# Mutating a minibinder against the toxin RelE

The target is the bacterial addiction module toxin RelE.

Target sequence: MRIISKRTLVDFWLVHAAAQRPLDEWFRFVRRAEWENSQDIKRDFASASFLGDNRVVFNIGGNKFRLIVWVNYAAQAVYIKFIGTHAEYDKIDVEKI

Starting binder sequence: DKLYRAVNELMFQLFVALAKKEHDKAVKILHQILDLVDDKKVKKAARSLARNVHRSTTMQNYNAMFKLYDAVEEAFSQ

The two are predicted to dock like this:
């Protein structure tokens, strides 16, 4: 999958150093993944949640961080909508993301 | 960087517009990117996509958008 953008992840882990390794591992895995549907995502990330409108929530570093992406399967691309701590995630309106 | 975030949001809106085949909207978004970014490679890629979007397949438009995205990331990596 093409990921838009790694810069969004790098900017986050420069402030949240504990996110660096799990986000880099997520990035490298997804970069090589060829997801055709949500079942492929759930197979690779069993704790992933699906919000509708092709939006997916990943748990990063156990329960420390939340990553929200938008997926376009036809384009084989993932757009990073949100990255934050679980506390920051609890405060956002996911319908507005 | 506020400029990068604004351009990146327009890139997302462009991606959605291309996916929905809303080509006139895609052209408007490309002009907004052109107004924000003064980079030769970004300008070339954005203008090329805008010229061709109505006569290109969806996959051709995605490939042109990815060339634009790569140019944007290069311009902001300095």
């Amino acid at each position: 999958m093409r990921i838009i953008s790694k810069r969004t992840l790098v900017d986050f882990w420069l402030v949240h150093a504990a996110a660096q390794r799990p986000l880099d591992e997520w990035f490298r895995f997804v970069r090589r993944a060829e997801w055709e549907n949500s079942q492929d995502i759930k197979r690779d990330f069993a704790s992933a949640s699906f919000l509708g409108d092709n939006r997916v929530v990943f748990n990063i570093g156990g329960n420390k961080f939340r990553l929200i992406v938008w997926v376009n399967y036809a384009a084989q691309a993932v757009y990073i909508k949100f990255i934050g701590t679980h506390a920051e995630y609890d405060k956002i309106d996911v319908e507005k993301i | 960087d506020k400029l990068y975030r604004a351009v990146n949001e327009l890139m997302f809106q462009l991606f959605v517009a291309l996916a929905k085949k809303e080509h006139d909207k895609a052209v408007k978004i490309l002009h907004q990117i052109l107004d924000l970014v003064d980079d030769k490679k970004v300008k070339k890629a954005a203008r090329s996509l805008a010229r061709n979007v109505h006569r290109s397949t969806t996959m051709q438009n995605y490939n042109a958008m990815f060339k634009l995205y790569d140019a944007v990331e290069e311009a902001f990596s300095q």

Every structure here is computed, and every verdict on binding comes from a prediction rather than a measurement.

## Mutant 1: E73R

Put simply, E73R is predicted to make the binder hold RelE less tightly. The binder's Glu73, in helix 4, only grazes the target's Ser5 and Arg7, and the arginine finds no lasting partner. The binder's Asn8 also stops packing against target Tyr79. Placing a positive charge near Arg7 may cause repulsion. The starting design remains the incumbent, the best design so far.

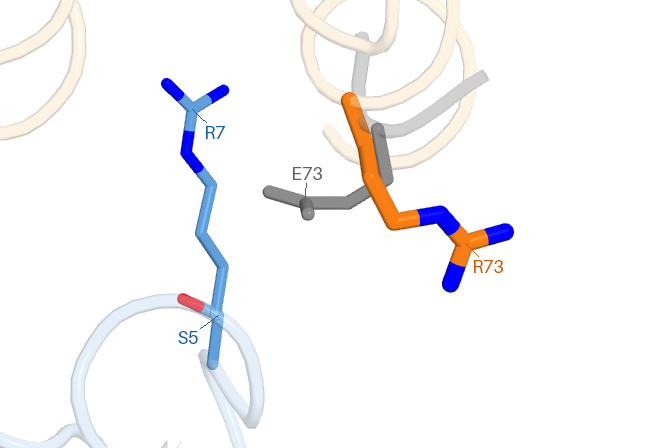
E73R beside target Ser5 and Arg7, with the old side chain gray, the new one orange and target residues blue. Throughout, dashed lines are the polar contacts of just the one model drawn; a bond that most other predictions lack is treated as absent in the text.

## Mutant 2: Y62M

As a variant of the incumbent, Y62M is a much weaker binder in the model. The binder's Tyr62, in helix 4, hydrogen-bonds to target Asn72 and rests against Ala75. Methionine keeps the Ala75 contact but loses the bond. Other contacts shift too: binder Phe66 gains target Ile4, for example, while binder Tyr4 loses its bond to Ser5. Greasy contact alone seems a poor substitute for a rigid ring with a polar tip.

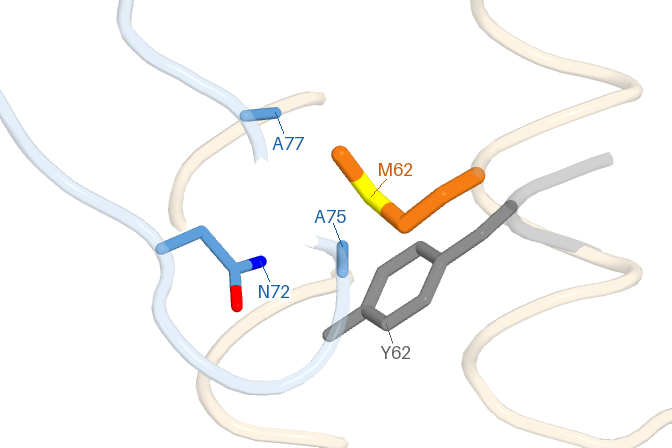
Y62M with target Asn72, Ala75 and Ala77.

## Mutant 3: Y4Q

If Y4Q is made, predicted binding is comparable. In helix 1, the binder's Tyr4 hydrogen-bonds to target Ser5 and lies against Arg7, whereas glutamine merely brushes Arg7. Binder Asn8 and Phe15 also shed some contacts. Evidently a visible hydrogen bond need not contribute much. A tie does not displace the incumbent, so Tyr4 stays.

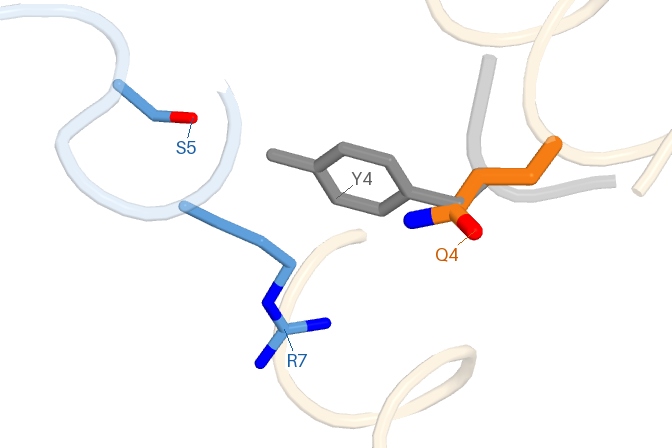
Y4Q with target Ser5 and Arg7.

## Mutant 4: L49M

The computed outcome of L49M is a complex about as stable as before. Binder position 49, in helix 3, has no sustained contact with RelE as either residue, and the swap preserves its hydrophobic character. A salt bridge appears between binder Glu9 and target Lys81, without evident benefit.

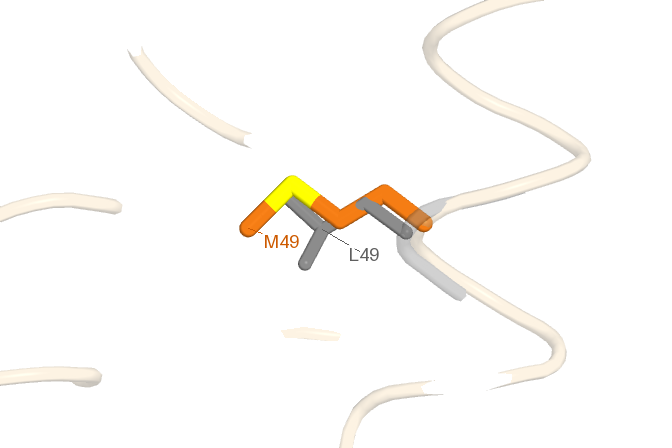
L49M, with no target residue near enough to draw.

## Mutant 5: E9W

E9W is expected to leave the binder sticking much as it did. The binder's Glu9, in helix 1, skims target Tyr79 and Lys81. Tryptophan only skims Tyr79, and binder Asn8 loses its packing against that ring. A large aromatic group probably adds little when it has no surface to settle against.

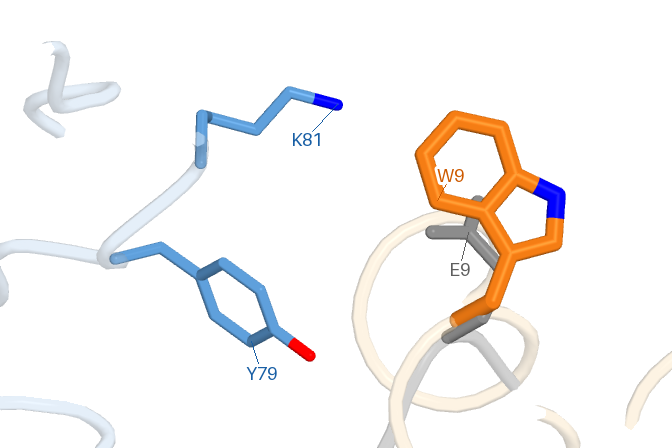
E9W with target Tyr79 and Lys81.

## Mutant 6: Y62T

Compared with the incumbent, Y62T is a weaker predicted binder. Threonine has a hydroxyl, but on a much shorter side chain: the bond to target Asn72 disappears and Ala75 is scarcely reached. Binder Asn8 and Phe15 lose some packing, while the Glu9 bridge to target Lys81 reappears. Tyrosine's reach seems to matter, though the contacts do not explain why threonine costs less than methionine.

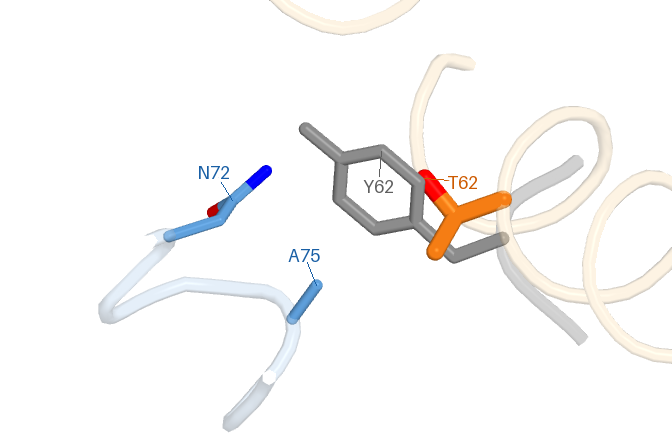
Y62T with target Asn72 and Ala75.

## Mutant 7: F66Y

With F66Y, modelled binding is far poorer. The binder's Phe66, in helix 4, sits against target Arg2 and Ala77. Tyrosine keeps Arg2 and gains a hydrogen bond to the backbone of Ala75, but loses Ala77. The added hydroxyl may push the ring out of a snug nonpolar fit, a cost the new bond cannot repay.

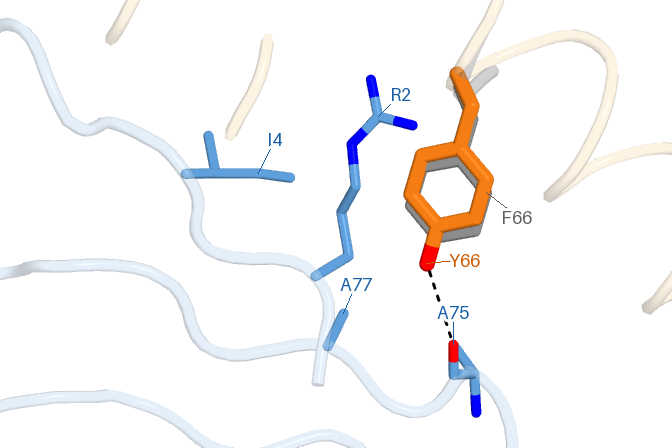
F66Y with target Arg2, Ile4, Ala75 and Ala77.

## Mutant 8: D38E

D38E leaves the predicted stability of the complex essentially unchanged. This binder loop position does not engage RelE with either side chain, and the mutation keeps the negative charge while adding just one methylene group.

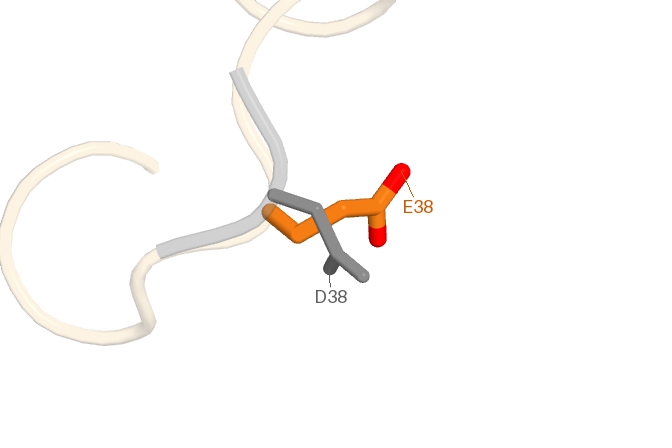
D38E, with no target residue within drawing range.

## Mutant 9: T57S

In short, T57S is modelled to grip the target about as well as before. Neither threonine nor serine in this binder loop makes lasting contact with RelE, and both are small and polar. Binder Glu9 again pairs with target Lys81, again with no gain.

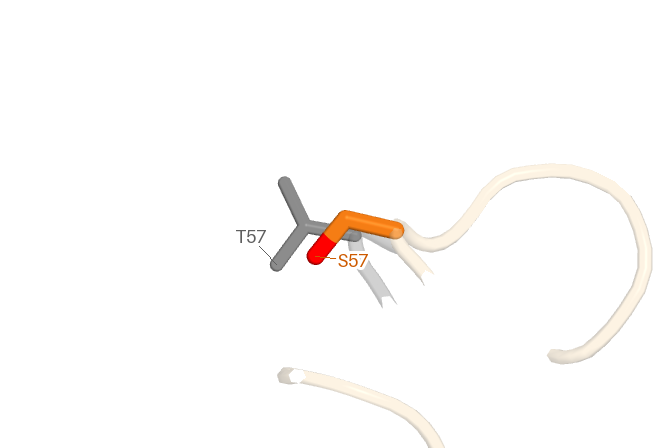
T57S, with no target residue close enough to show.

## Mutant 10: F66A

Set against the incumbent, F66A is predicted to be a far weaker binder. Alanine removes the binder ring that lay against target Arg2 and Ala77, and the model can no longer place the binder reliably, so no new contacts can be read. Together with F66Y, this suggests that the site needs both the bulk and the nonpolar edge of phenylalanine.

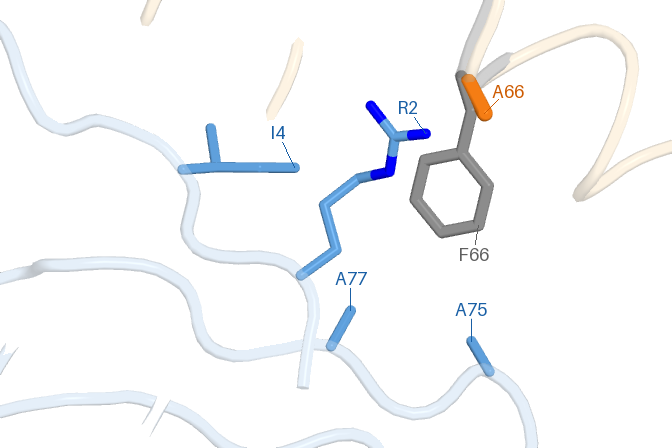
F66A laid onto the earlier design's pose, with target Arg2, Ile4, Ala75 and Ala77.

## Mutant 11: M59R

If M59R is made, computed binding stays similar. The binder's Met59, in helix 4, lightly touches target Ala74, and arginine hydrogen-bonds to that residue's backbone. Such a bond may simply replace one with water, yielding little overall. The starting design is still the incumbent.

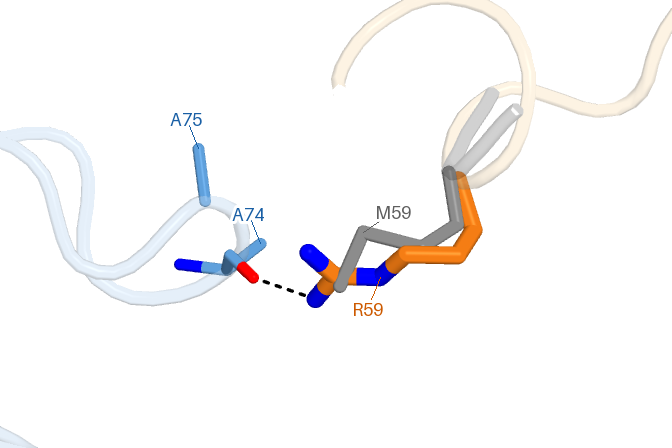
M59R with target Ala74 and Ala75.

## Mutant 12: R5Y

The predicted outcome of R5Y is a more stable complex. The binder's Arg5, in helix 1, has no regular partner on RelE, whereas tyrosine hydrogen-bonds to target Asp11. The bridge from binder Glu9 to target Lys81 also forms, but it has already appeared without helping. The likelier cause is the new bond, perhaps aided by removing a positive charge near target Arg7. R5Y is carried forward in the new incumbent.

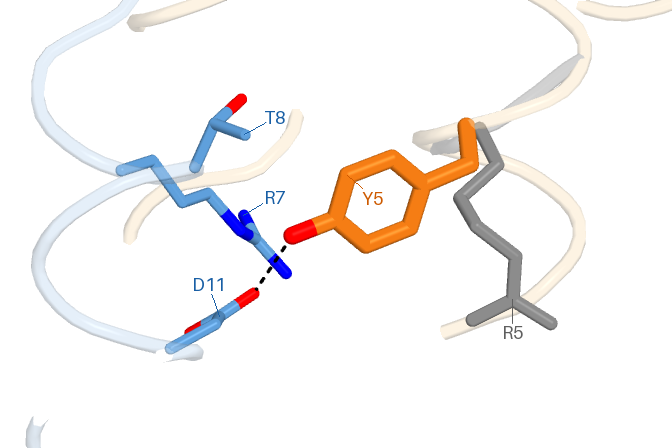
R5Y with target Arg7, Thr8 and Asp11.

## Mutant 13: K21E

Put simply, K21E leaves the predicted hold on RelE about the same. The charge reversal falls in a binder loop that does not engage the target before or after. Binder Phe12 gains a backbone hydrogen bond with target Tyr79, and Phe15 now meets that residue too, but neither brings an evident advantage. The mutation is not kept.

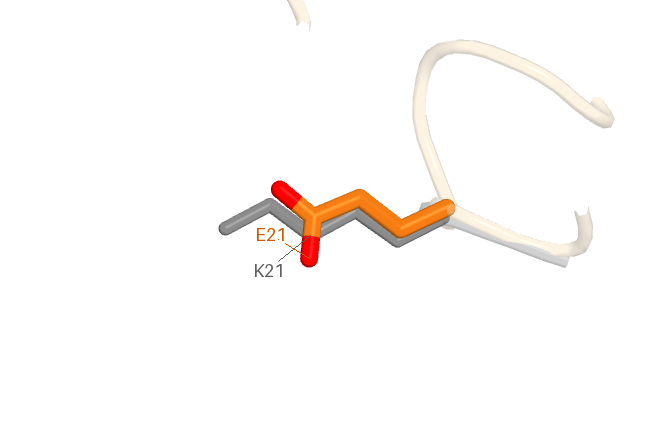
K21E, with no target residue near enough to appear.

## Mutant 14: Y62Q

As a variant of the incumbent, Y62Q is expected to bind much more weakly. Glutamine keeps the contact with target Ala75 but, although capable of hydrogen bonding, makes no bond to Asn72. Binder Phe15 also loses target Ile4. Methionine, threonine and glutamine all give up both the ring and the bond, so these mutants cannot tell us which matters more.

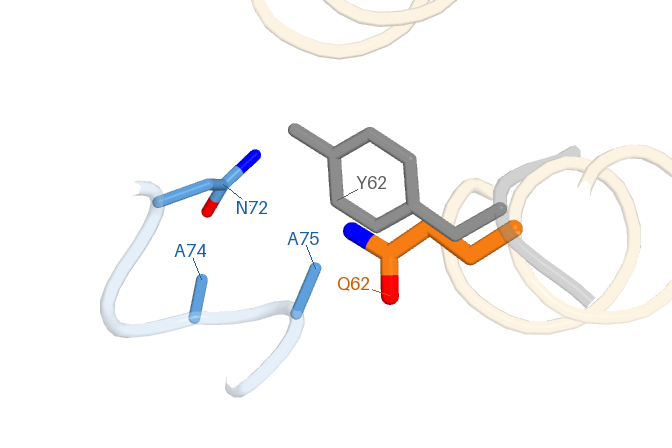
Y62Q with target Asn72, Ala74 and Ala75.

## Mutant 15: N8D

With N8D, binding is predicted to improve. The binder's Asn8, in helix 1, meets target Tyr79 through packing and hydrogen bonds, including a backbone bond, and aspartate preserves all of this. Binder Phe12 and Phe15 gain the same Tyr79 contacts seen with K21E, where they did not help, so contacts alone do not explain the improvement. A charged carboxylate may be a better hydrogen-bond acceptor here than an amide. N8D joins R5Y in the incumbent.

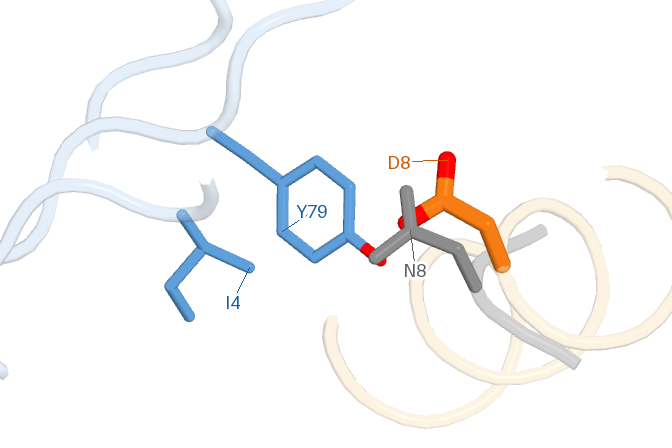
N8D with target Ile4 and Tyr79.

## Mutant 16: L49N

In the model, L49N destabilizes the complex. Neither side chain engages RelE, so the interface contacts offer no explanation. Since methionine was tolerated, binder position 49 may need a hydrophobic, helix-friendly residue to support the fold, and asparagine is neither. Leu49 stays.

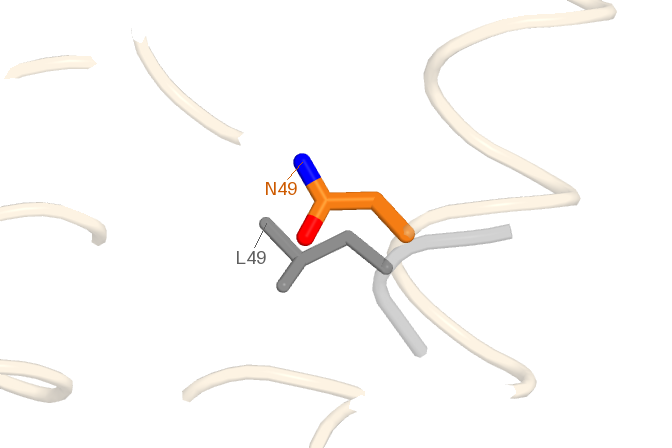
L49N, with no target residue in range to draw.

## Mutant 17: M65F

Simply stated, M65F is predicted to make the binder stick more tightly. The binder's Met65, in helix 4, makes no persistent contact with RelE, but phenylalanine settles against target Ile4. The broad, rigid ring probably covers this hydrophobic side chain better than flexible methionine can. The incumbent now carries R5Y, N8D and M65F.

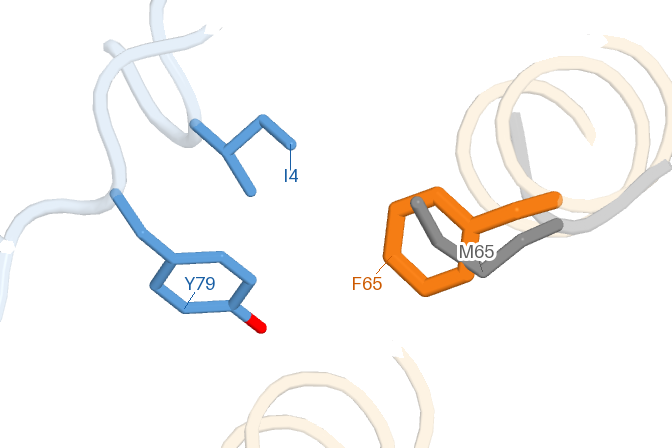
M65F with target Ile4 and Tyr79.

## Mutant 18: F12L

Relative to the incumbent, F12L is a weaker computed binder. The binder's Phe12, in helix 1, lies against target Trp70, Tyr79 and Lys81, with a backbone hydrogen bond to Tyr79. Leucine keeps all these partners. Elsewhere, binder Phe15 gains target Ile4 and binder Ala19 gains Trp70, while Glu9 loses its salt bridge. The smaller side chain probably fills this aromatic patch less completely.

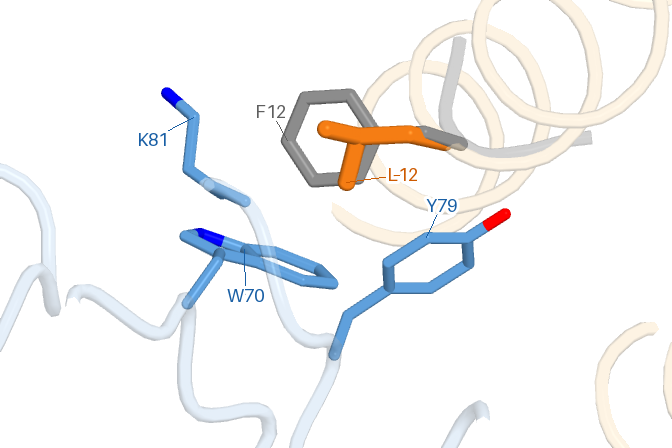
F12L with target Trp70, Tyr79 and Lys81.

## Mutant 19: F12I

If F12I is made, predicted binding is far poorer. Isoleucine retains target Tyr79 and Lys81 but loses Trp70. Binder Asp8 stops packing against Tyr79 and the Glu9 bridge breaks, although Phe15 gains target Ile4. Isoleucine branches closer to the backbone than leucine does, which may keep it from reaching Trp70 and account for the larger penalty. Phe12 stays.

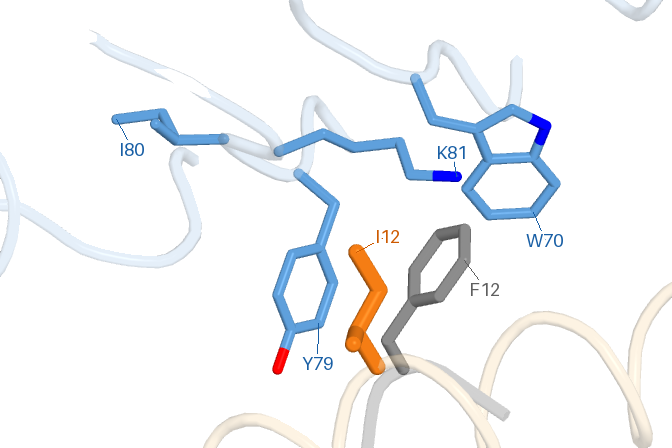
F12I with target Trp70, Tyr79, Ile80 and Lys81.

## The final design

The best design combines R5Y, N8D and M65F. It is predicted to bind far better than the start, and its interface is modelled with confidence.

Final binder sequence: DKLYYAVDELMFQLFVALAKKEHDKAVKILHQILDLVDDKKVKKAARSLARNVHRSTTMQNYNAFFKLYDAVEEAFSQ

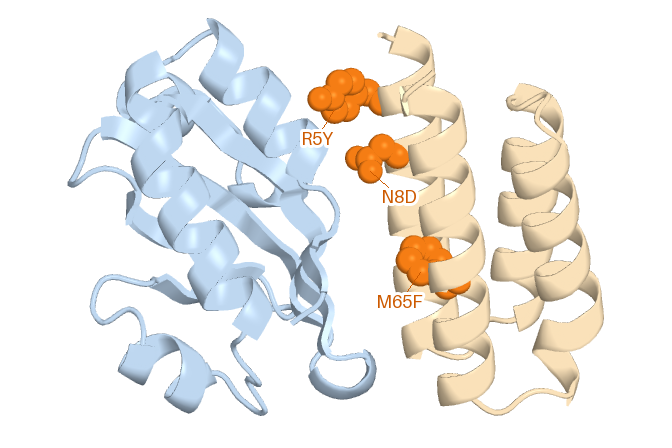
The whole final complex, with the target pale blue, the binder pale orange and side chains that differ from the start as orange spheres.

## What RelE wants from a binder

The predictions favor aromatic side chains from binder helices 1 and 4 laid across RelE's strands. Phenylalanine is preferred at binder position 12 against target Trp70, Tyr79 and Lys81, at 65 against Ile4, and at 66 against Arg2 and Ala77. Position 62 favors tyrosine, which spans target Ala75 and Asn72. Among the polar contacts, the model favors binder Tyr5 bonded to target Asp11 and binder Asp8 bonded to Tyr79.

Binder Phe15, Val16, Tyr69 and Phe76 also contact the target, and Asp70 forms a salt bridge with target Arg2, but their importance is untested. Binder positions 4, 9 and 59, and loop positions 21, 38 and 57, each tolerate the substitution tried.

The predictions argue against replacing the binder's rings at 12, 62 or 66 with smaller or more flexible side chains, adding a hydroxyl at 66, placing arginine at 73, or putting polar asparagine at 49. Overall, they favor a well-fitted aromatic surface, and an extra hydrogen bond or salt bridge is no guarantee of improvement.